A binder for the calcium-binding protein from Microvirga faced a chemically mixed site. The target's N-terminal stretch intersperses hydrophobic side chains with small polar ones and a few charges, so a partner had to bury nonpolar surface while compensating any polar groups it withdrew from water.

Target sequence, possibly a single domain of the protein: MAMIVDTPRFTNSGTIYGDLQLGEGSNYLDTRKGFIFGKISALGGNDTVLGGTRSEAIDGGAGNDKLDGGQGSDKLTGGEGKDTLIGGLGKDSFVFKASAVAENADIIRDFSSKDDTFRISLEFFTNVGSKGKLGSDAFHQGTKAADAEDRIIYHKASGSLYYDPDGSGAEAQVKIATLSNKAAVALSDFIIF

Starting minibinder, 63 residues: MRELELVSQDPNGEEKTFTVPVGSILEVNEPGWSLRAEVDGDTVRLNPPSPDVRPKRARFVDR

Here is the predicted structure of the unmutated complex.
């Protein structure tokens, strides 16, 4: 059973057991000095969520959200809309679980190939491969797919991450994120789920 | 006048509803049940010090 918080600004300095849902309006949740032992779902609206020192699961939902995991190993799902994602300290996962269209492309501010992971939903990225590790033939660094097997393309100079459903085929690639720190990205950073 | 409706379980698991006017503080200090909610404009600050206190819902309502 989730706690429902339908206030414009909410600061938690205590402990909330279970899931937390924000209202459909644009909400601001600050739990940096508190603990939430469940999933945080911001739902609709343009939301801001500031996570604390625990490993949090944060889902922005619809709208243009700002999600900051804080410390801990966090799982950040921007959802629909153009979201700004900050993993913070720890080993963080950035989850792509919305339609592969440019309107859902997120800004990821602090990706670290050493610590962090991209998690890609097969439900929404249906041609990306099989569940598990991204196939070695499916990742290309460049401005566009080099062959028909490429699916994930990263252009380091711009920080642009693309999904291409047919590689060098006729379908155009779609930007799915911008890494504003233009971090290095490796094949091993991708998990399909 | 806008007020915060705060719903929380008490130590017996029963849901209790509190109405907190904007600009005021709710404090519950009973054996086994300690809860503080401060309402300042659009901001709600919740500090449930007891693990047995389970907040369930916080929303503004109009009178």

Nothing was tested at the bench, and all structures and binding effects were computed. Each mutant was built on and compared with the baseline, the best design up to that point. The first baseline was the starting design, which had no reliably modelled position on the target.

## Mutant 1: V44A+R54A

Against the baseline, V44A+R54A was predicted to give a poorer binder. The substitutions trimmed side chains in the binder's fifth and sixth strands. Neither design docked convincingly, so contacts could not explain the difference.

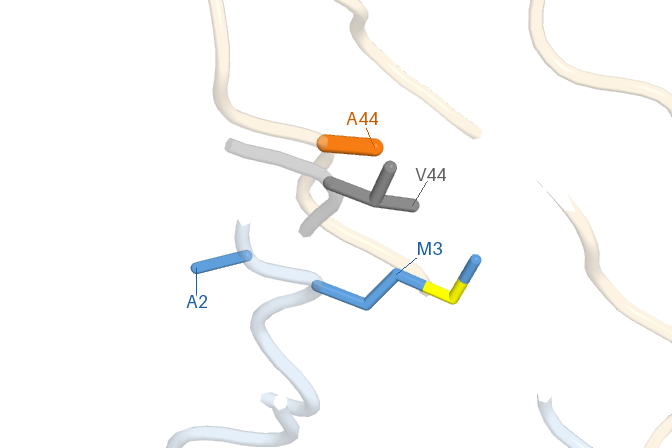
V44A near target A2 and M3, with the old binder overlaid on the new pose (old side chain gray, new orange, target residues blue). Each close-up shows one of several predicted models, with close polar atoms joined by dashes; a bond that most other predictions lack is treated as absent in the text.

## Mutant 2: L4A+D42I

Applied to the baseline, L4A+D42I disfavored binding in the prediction. It shortened a leucine in the binder's first strand and replaced a loop charge with a hydrophobic group. Placement remained uncertain, and the two effects could not be separated.

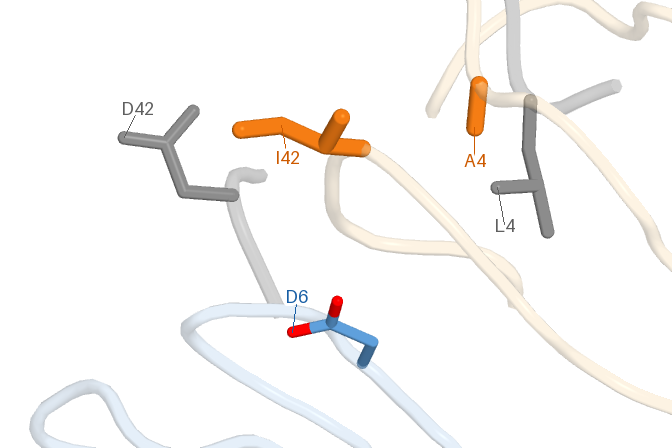
L4A+D42I and target D6, with the old binder overlaid on the new pose.

## Mutant 3: A58W

Introducing A58W lowered the binder's predicted affinity. A large indole replaced a methyl group in the sixth strand, again without yielding a dependable complex to interpret.

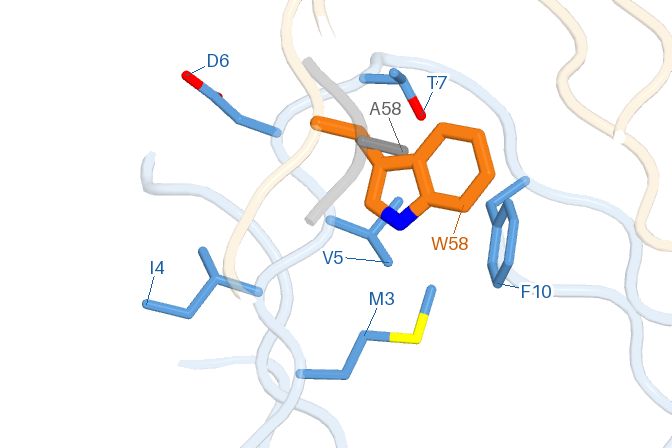
A58W with target M3 through T7 and F10.

## Mutant 4: R45T

The R45T substitution seemed to help predicted binding, and it entered the baseline. A defined pose emerged, with binder T45, in the fifth strand, resting against target T11. Nearby binder residues formed backbone hydrogen bonds with target R9, T11 and S13, while the sixth strand paired with target I4 and D6. Threonine is β-branched and favors extended backbones, which may have supported this pairing. Removing a positive charge near target R9 may also have contributed.

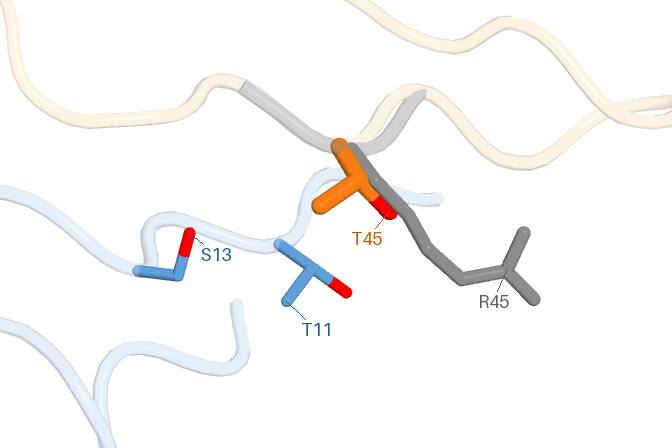
R45T with target T11 and S13.

## Mutant 5: L46R

By prediction, L46R probably left the binder holding the target far less tightly. Binder L46 had lain against target F10 and hydrogen-bonded through its backbone to T11 and S13. With arginine, the defined pose disappeared, plausibly because a charged group was costly to bury beside the phenyl ring.

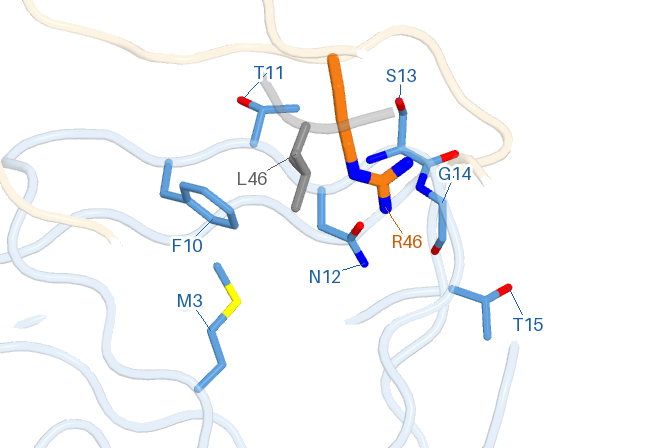
L46R overlaid on the earlier pose, with target M3 and F10 through T15.

## Mutant 6: L46K

Compared with the baseline, L46K was predicted to make a much poorer binder. Lysine likewise gave up the leucine contact with target F10 and left no trustworthy pose. The agreement between the two cations suggested that this position needed a nonpolar side chain.

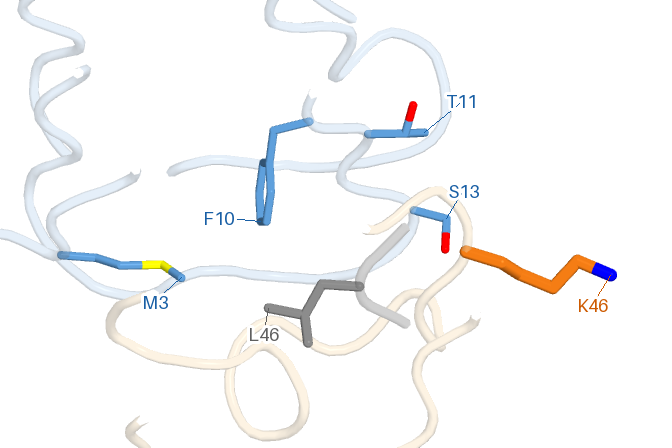
L46K overlaid on the earlier pose, with target M3, F10, T11 and S13.

## Mutant 7: L4N

On the same baseline, L4N strongly disfavored modelled binding. Binder L4 had only grazed target T7, yet with asparagine the complex became unresolved. So marginal a contact did not explain the loss, and the leucine may instead have supported the binder's own fold.

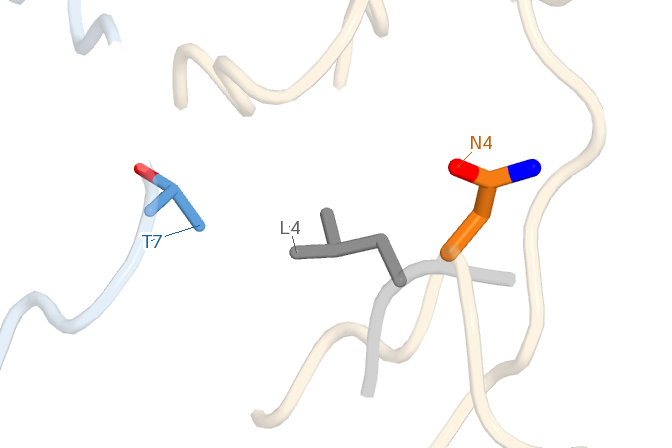
L4N overlaid on the earlier pose, with target T7.

## Mutant 8: K56Y

Introducing K56Y reduced the computed affinity. Binder K56, in the sixth strand, had shared a backbone hydrogen bond with target I4, whereas the mutant had no secure placement. Tyrosine can make the same backbone bond, so its rigid ring may have fitted poorly beside the paired strands.

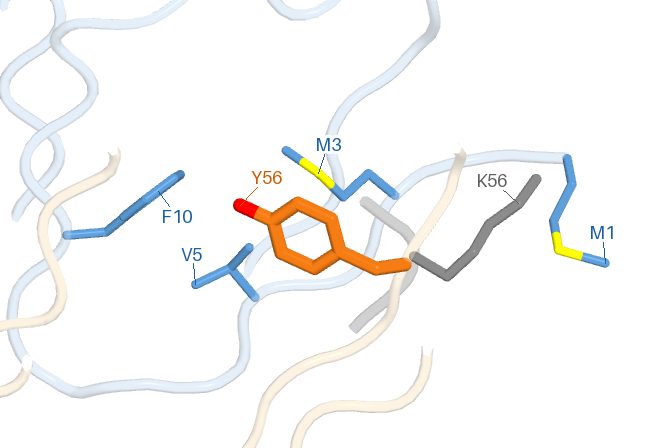
K56Y with target M1, M3, V5 and F10.

## Mutant 9: D42P

The D42P substitution appeared to hurt binding in the model. Binder D42, in the loop before the fifth strand, had contacted target P8 and bonded backbone to backbone with R9. The mutant no longer docked reliably, perhaps because proline restricted the loop geometry needed to begin the pairing.

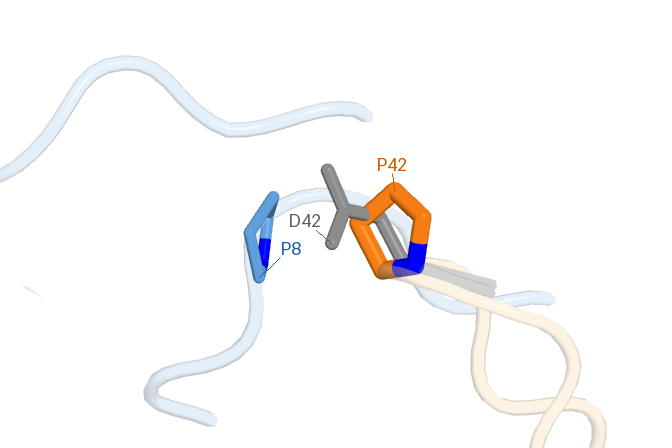
D42P with target P8.

## Mutant 10: A58L+F60P

A58L+F60P probably loosened binding greatly, according to the prediction. In the baseline, binder A58 made backbone hydrogen bonds with target I4 and D6, and binder F60 covered target T7 and P8. The mutant lacked a credible pose. Crowding by leucine, loss of the aromatic ring or distortion of the strand by proline could each have been responsible.

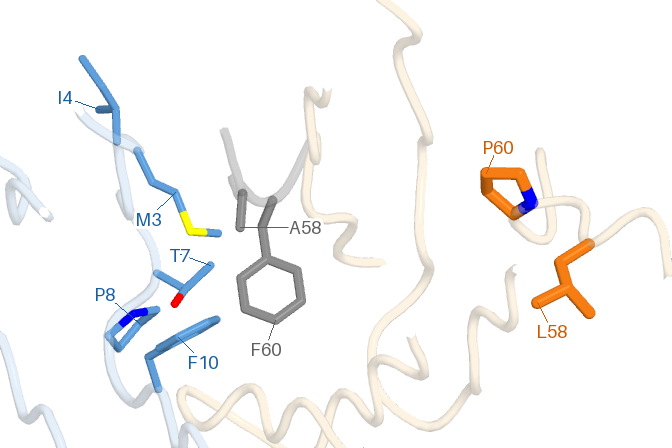
A58L+F60P overlaid on the earlier pose, with target M3, I4, T7, P8 and F10.

## Mutant 11: D10N+N47S

Against the baseline, D10N+N47S was predicted to give a better binder, and both substitutions were carried forward. Binder position 10, in the first strand, had no persistent target contact before or after losing its charge. At position 47, in the fifth strand, serine preserved asparagine's hydrogen bond to target S13. The contacts therefore did not account for the gain, and neither substitution could be credited alone.

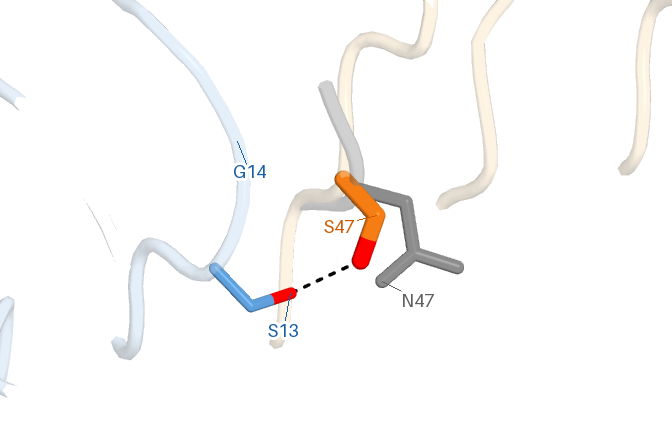
N47S with target S13 and G14.

## Mutant 12: T45N

Applied to this new baseline, T45N was computed to disfavor binding. Binder T45 had nestled against target T11, whereas asparagine hydrogen-bonded to it. An exposed hydrogen bond competes with water and may not have repaid the loss of threonine's close fit and strand preference, properties that the original arginine also offered less well.

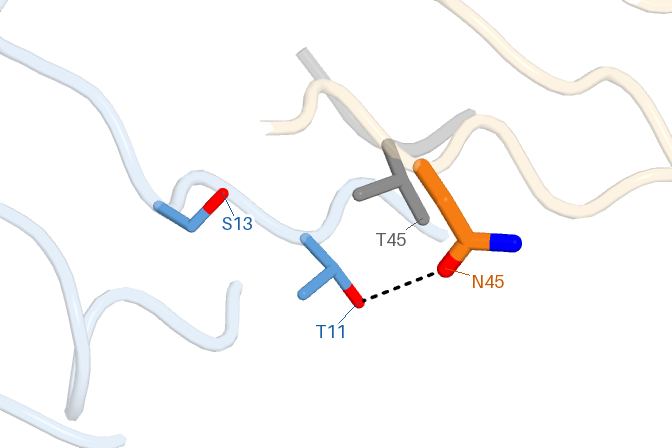
T45N with target T11 and S13.

## Mutant 13: T43V+K56F

Introducing T43V+K56F sharply lowered the predicted affinity. Binder T43, in the fifth strand, had leaned on target R9, and binder K56 had paired with target I4. No well-defined complex remained. The aromatic ring at position 56 recalled K56Y, but loss of the threonine hydroxyl could also have mattered.

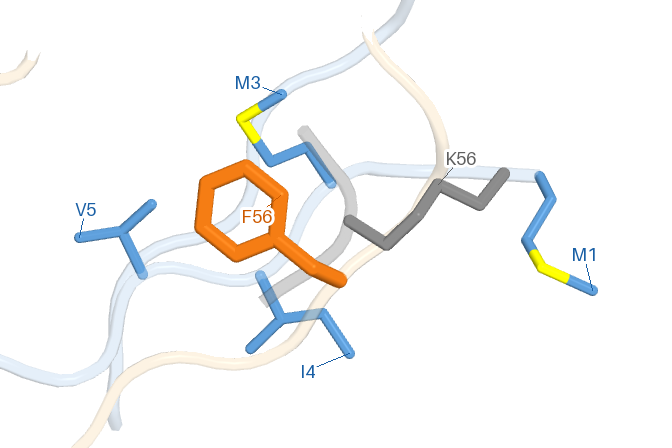
K56F with target M1, M3, I4 and V5.

## Mutant 14: K56M

The K56M substitution seemed to hurt modelled binding. Methionine kept the backbone bond to target I4 and added contact with target M1, while binder A58 gained contact with target V5. These additions did not explain the decline. Every replacement at position 56 had removed the positive charge, so lysine's charge or its compatibility with water may have been useful.

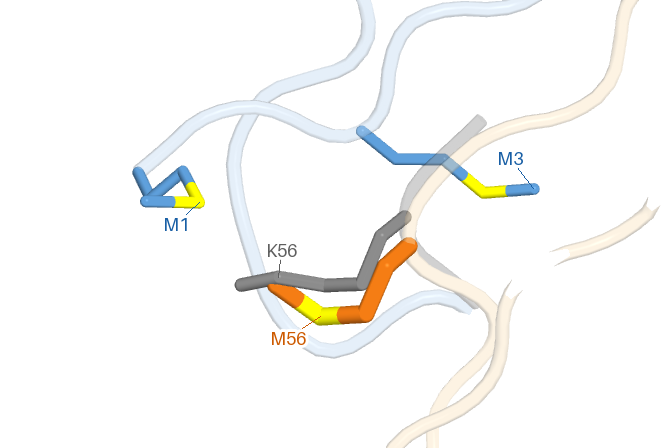
K56M with target M1 and M3.

## Mutant 15: S47R

In the prediction, S47R probably left the binder gripping the target less tightly. Binder S47 had hydrogen-bonded to target S13, but arginine merely brushed S13 and G14. A short polar side chain, whether serine or asparagine, apparently reached this target loop better than a long one.

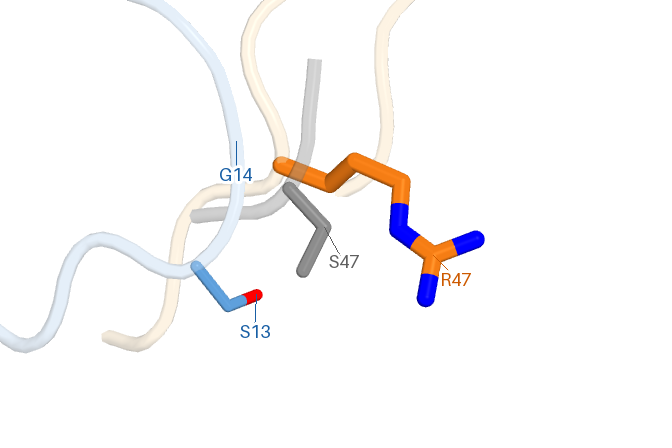
S47R with target S13 and G14.

## Mutant 16: L4F

Relative to the baseline, L4F was predicted to make a far poorer binder. Leucine's glancing contact with target T7 gave way to an uncertain pose, as it had with asparagine. Hydrophobicity alone was thus insufficient, which suggested that leucine's size and shape mattered, possibly within the binder itself.

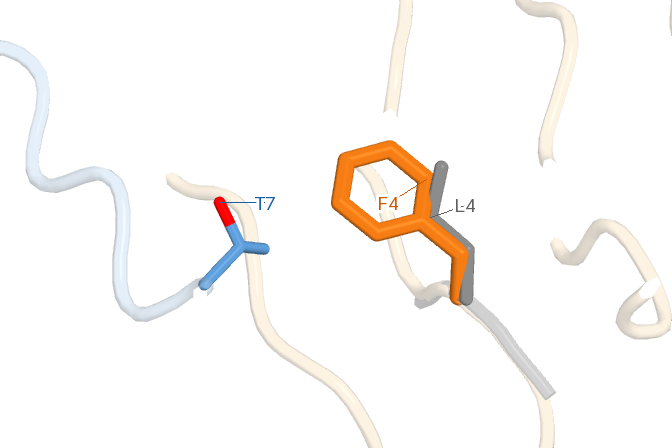
L4F with target T7.

## Mutant 17: P48V

Applied to the baseline, P48V strongly favored predicted binding and was retained. Binder P48, in the loop after the fifth strand, had sat against target G14. Valine instead formed a backbone hydrogen bond with target T15. Unlike proline, valine has a backbone NH, and it readily adopts an extended conformation, so it probably allowed the strand pairing to continue further.

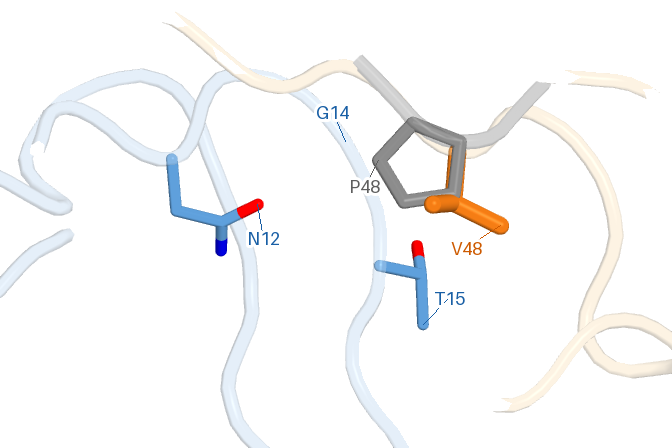
P48V with target N12, G14 and T15.

## Mutant 18: A58W

Introducing A58W, this time into a baseline with a defined pose, greatly lowered the expected affinity. Binder A58 had formed backbone bonds with target I4 and D6, and with tryptophan the model could no longer place the binder with assurance. The indole probably crowded the paired strands, a reading compatible with the earlier A58W and A58L+F60P mutants.

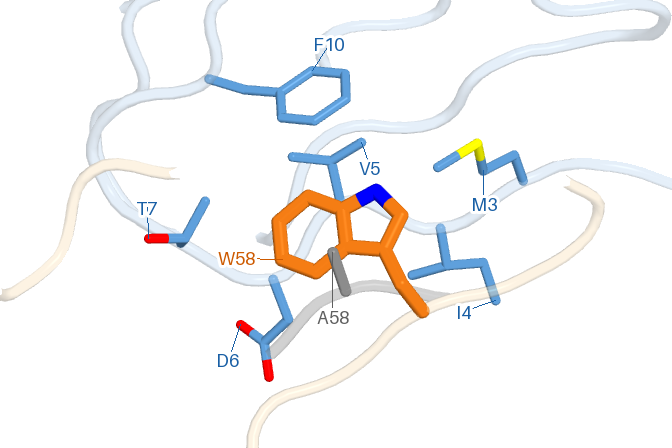
A58W with target M3 through T7 and F10.

## The resulting design and the target's preferences

The best design overall was mutant 17, which differed from the start by D10N+R45T+N47S+P48V. It had a confidently modelled interface and was predicted to bind far better than the starting design.

Final sequence: MRELELVSQNPNGEEKTFTVPVGSILEVNEPGWSLRAEVDGDTVTLSVPSPDVRPKRARFVDR

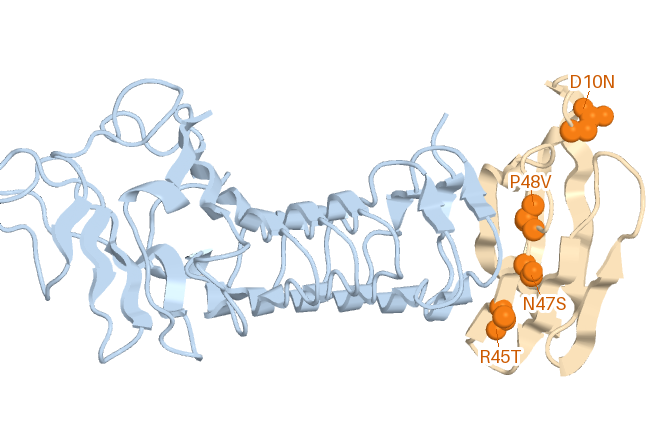
The whole final complex, with the target pale blue, the binder pale orange and side chains that differ from the start as orange spheres.

The predictions favored a binder that paired backbone to backbone with the target along two segments. Binder D42, V44, L46 and V48 bonded along target R9, T11, S13 and T15, while binder K56 and A58 bonded to target I4 and D6. Side chains covered the surface around these bonds. Binder V44 and L46 met target F10, F60 lay over T7 and P8, and T43 touched R9. Binder P55 contacted target M3 and I16, and binder P51 and R54 contacted Y17, although these three binder positions were never varied alone.

Within the binder, the predictions favored strand-forming threonine and valine at positions 45 and 48, and nonpolar leucine at 46. They also favored a short polar residue at 47, whose serine finally lay against target S13, along with lysine at 56, small alanine at 58 and leucine at 4. They disfavored positive charge at 46, bulk at 58, aromatic or nonpolar replacements at 56, and proline at the backbone-pairing positions 42 and 48. An added contact was not by itself enough to improve predicted binding, and the preferred side chains appeared to be those that supported the backbone pairing.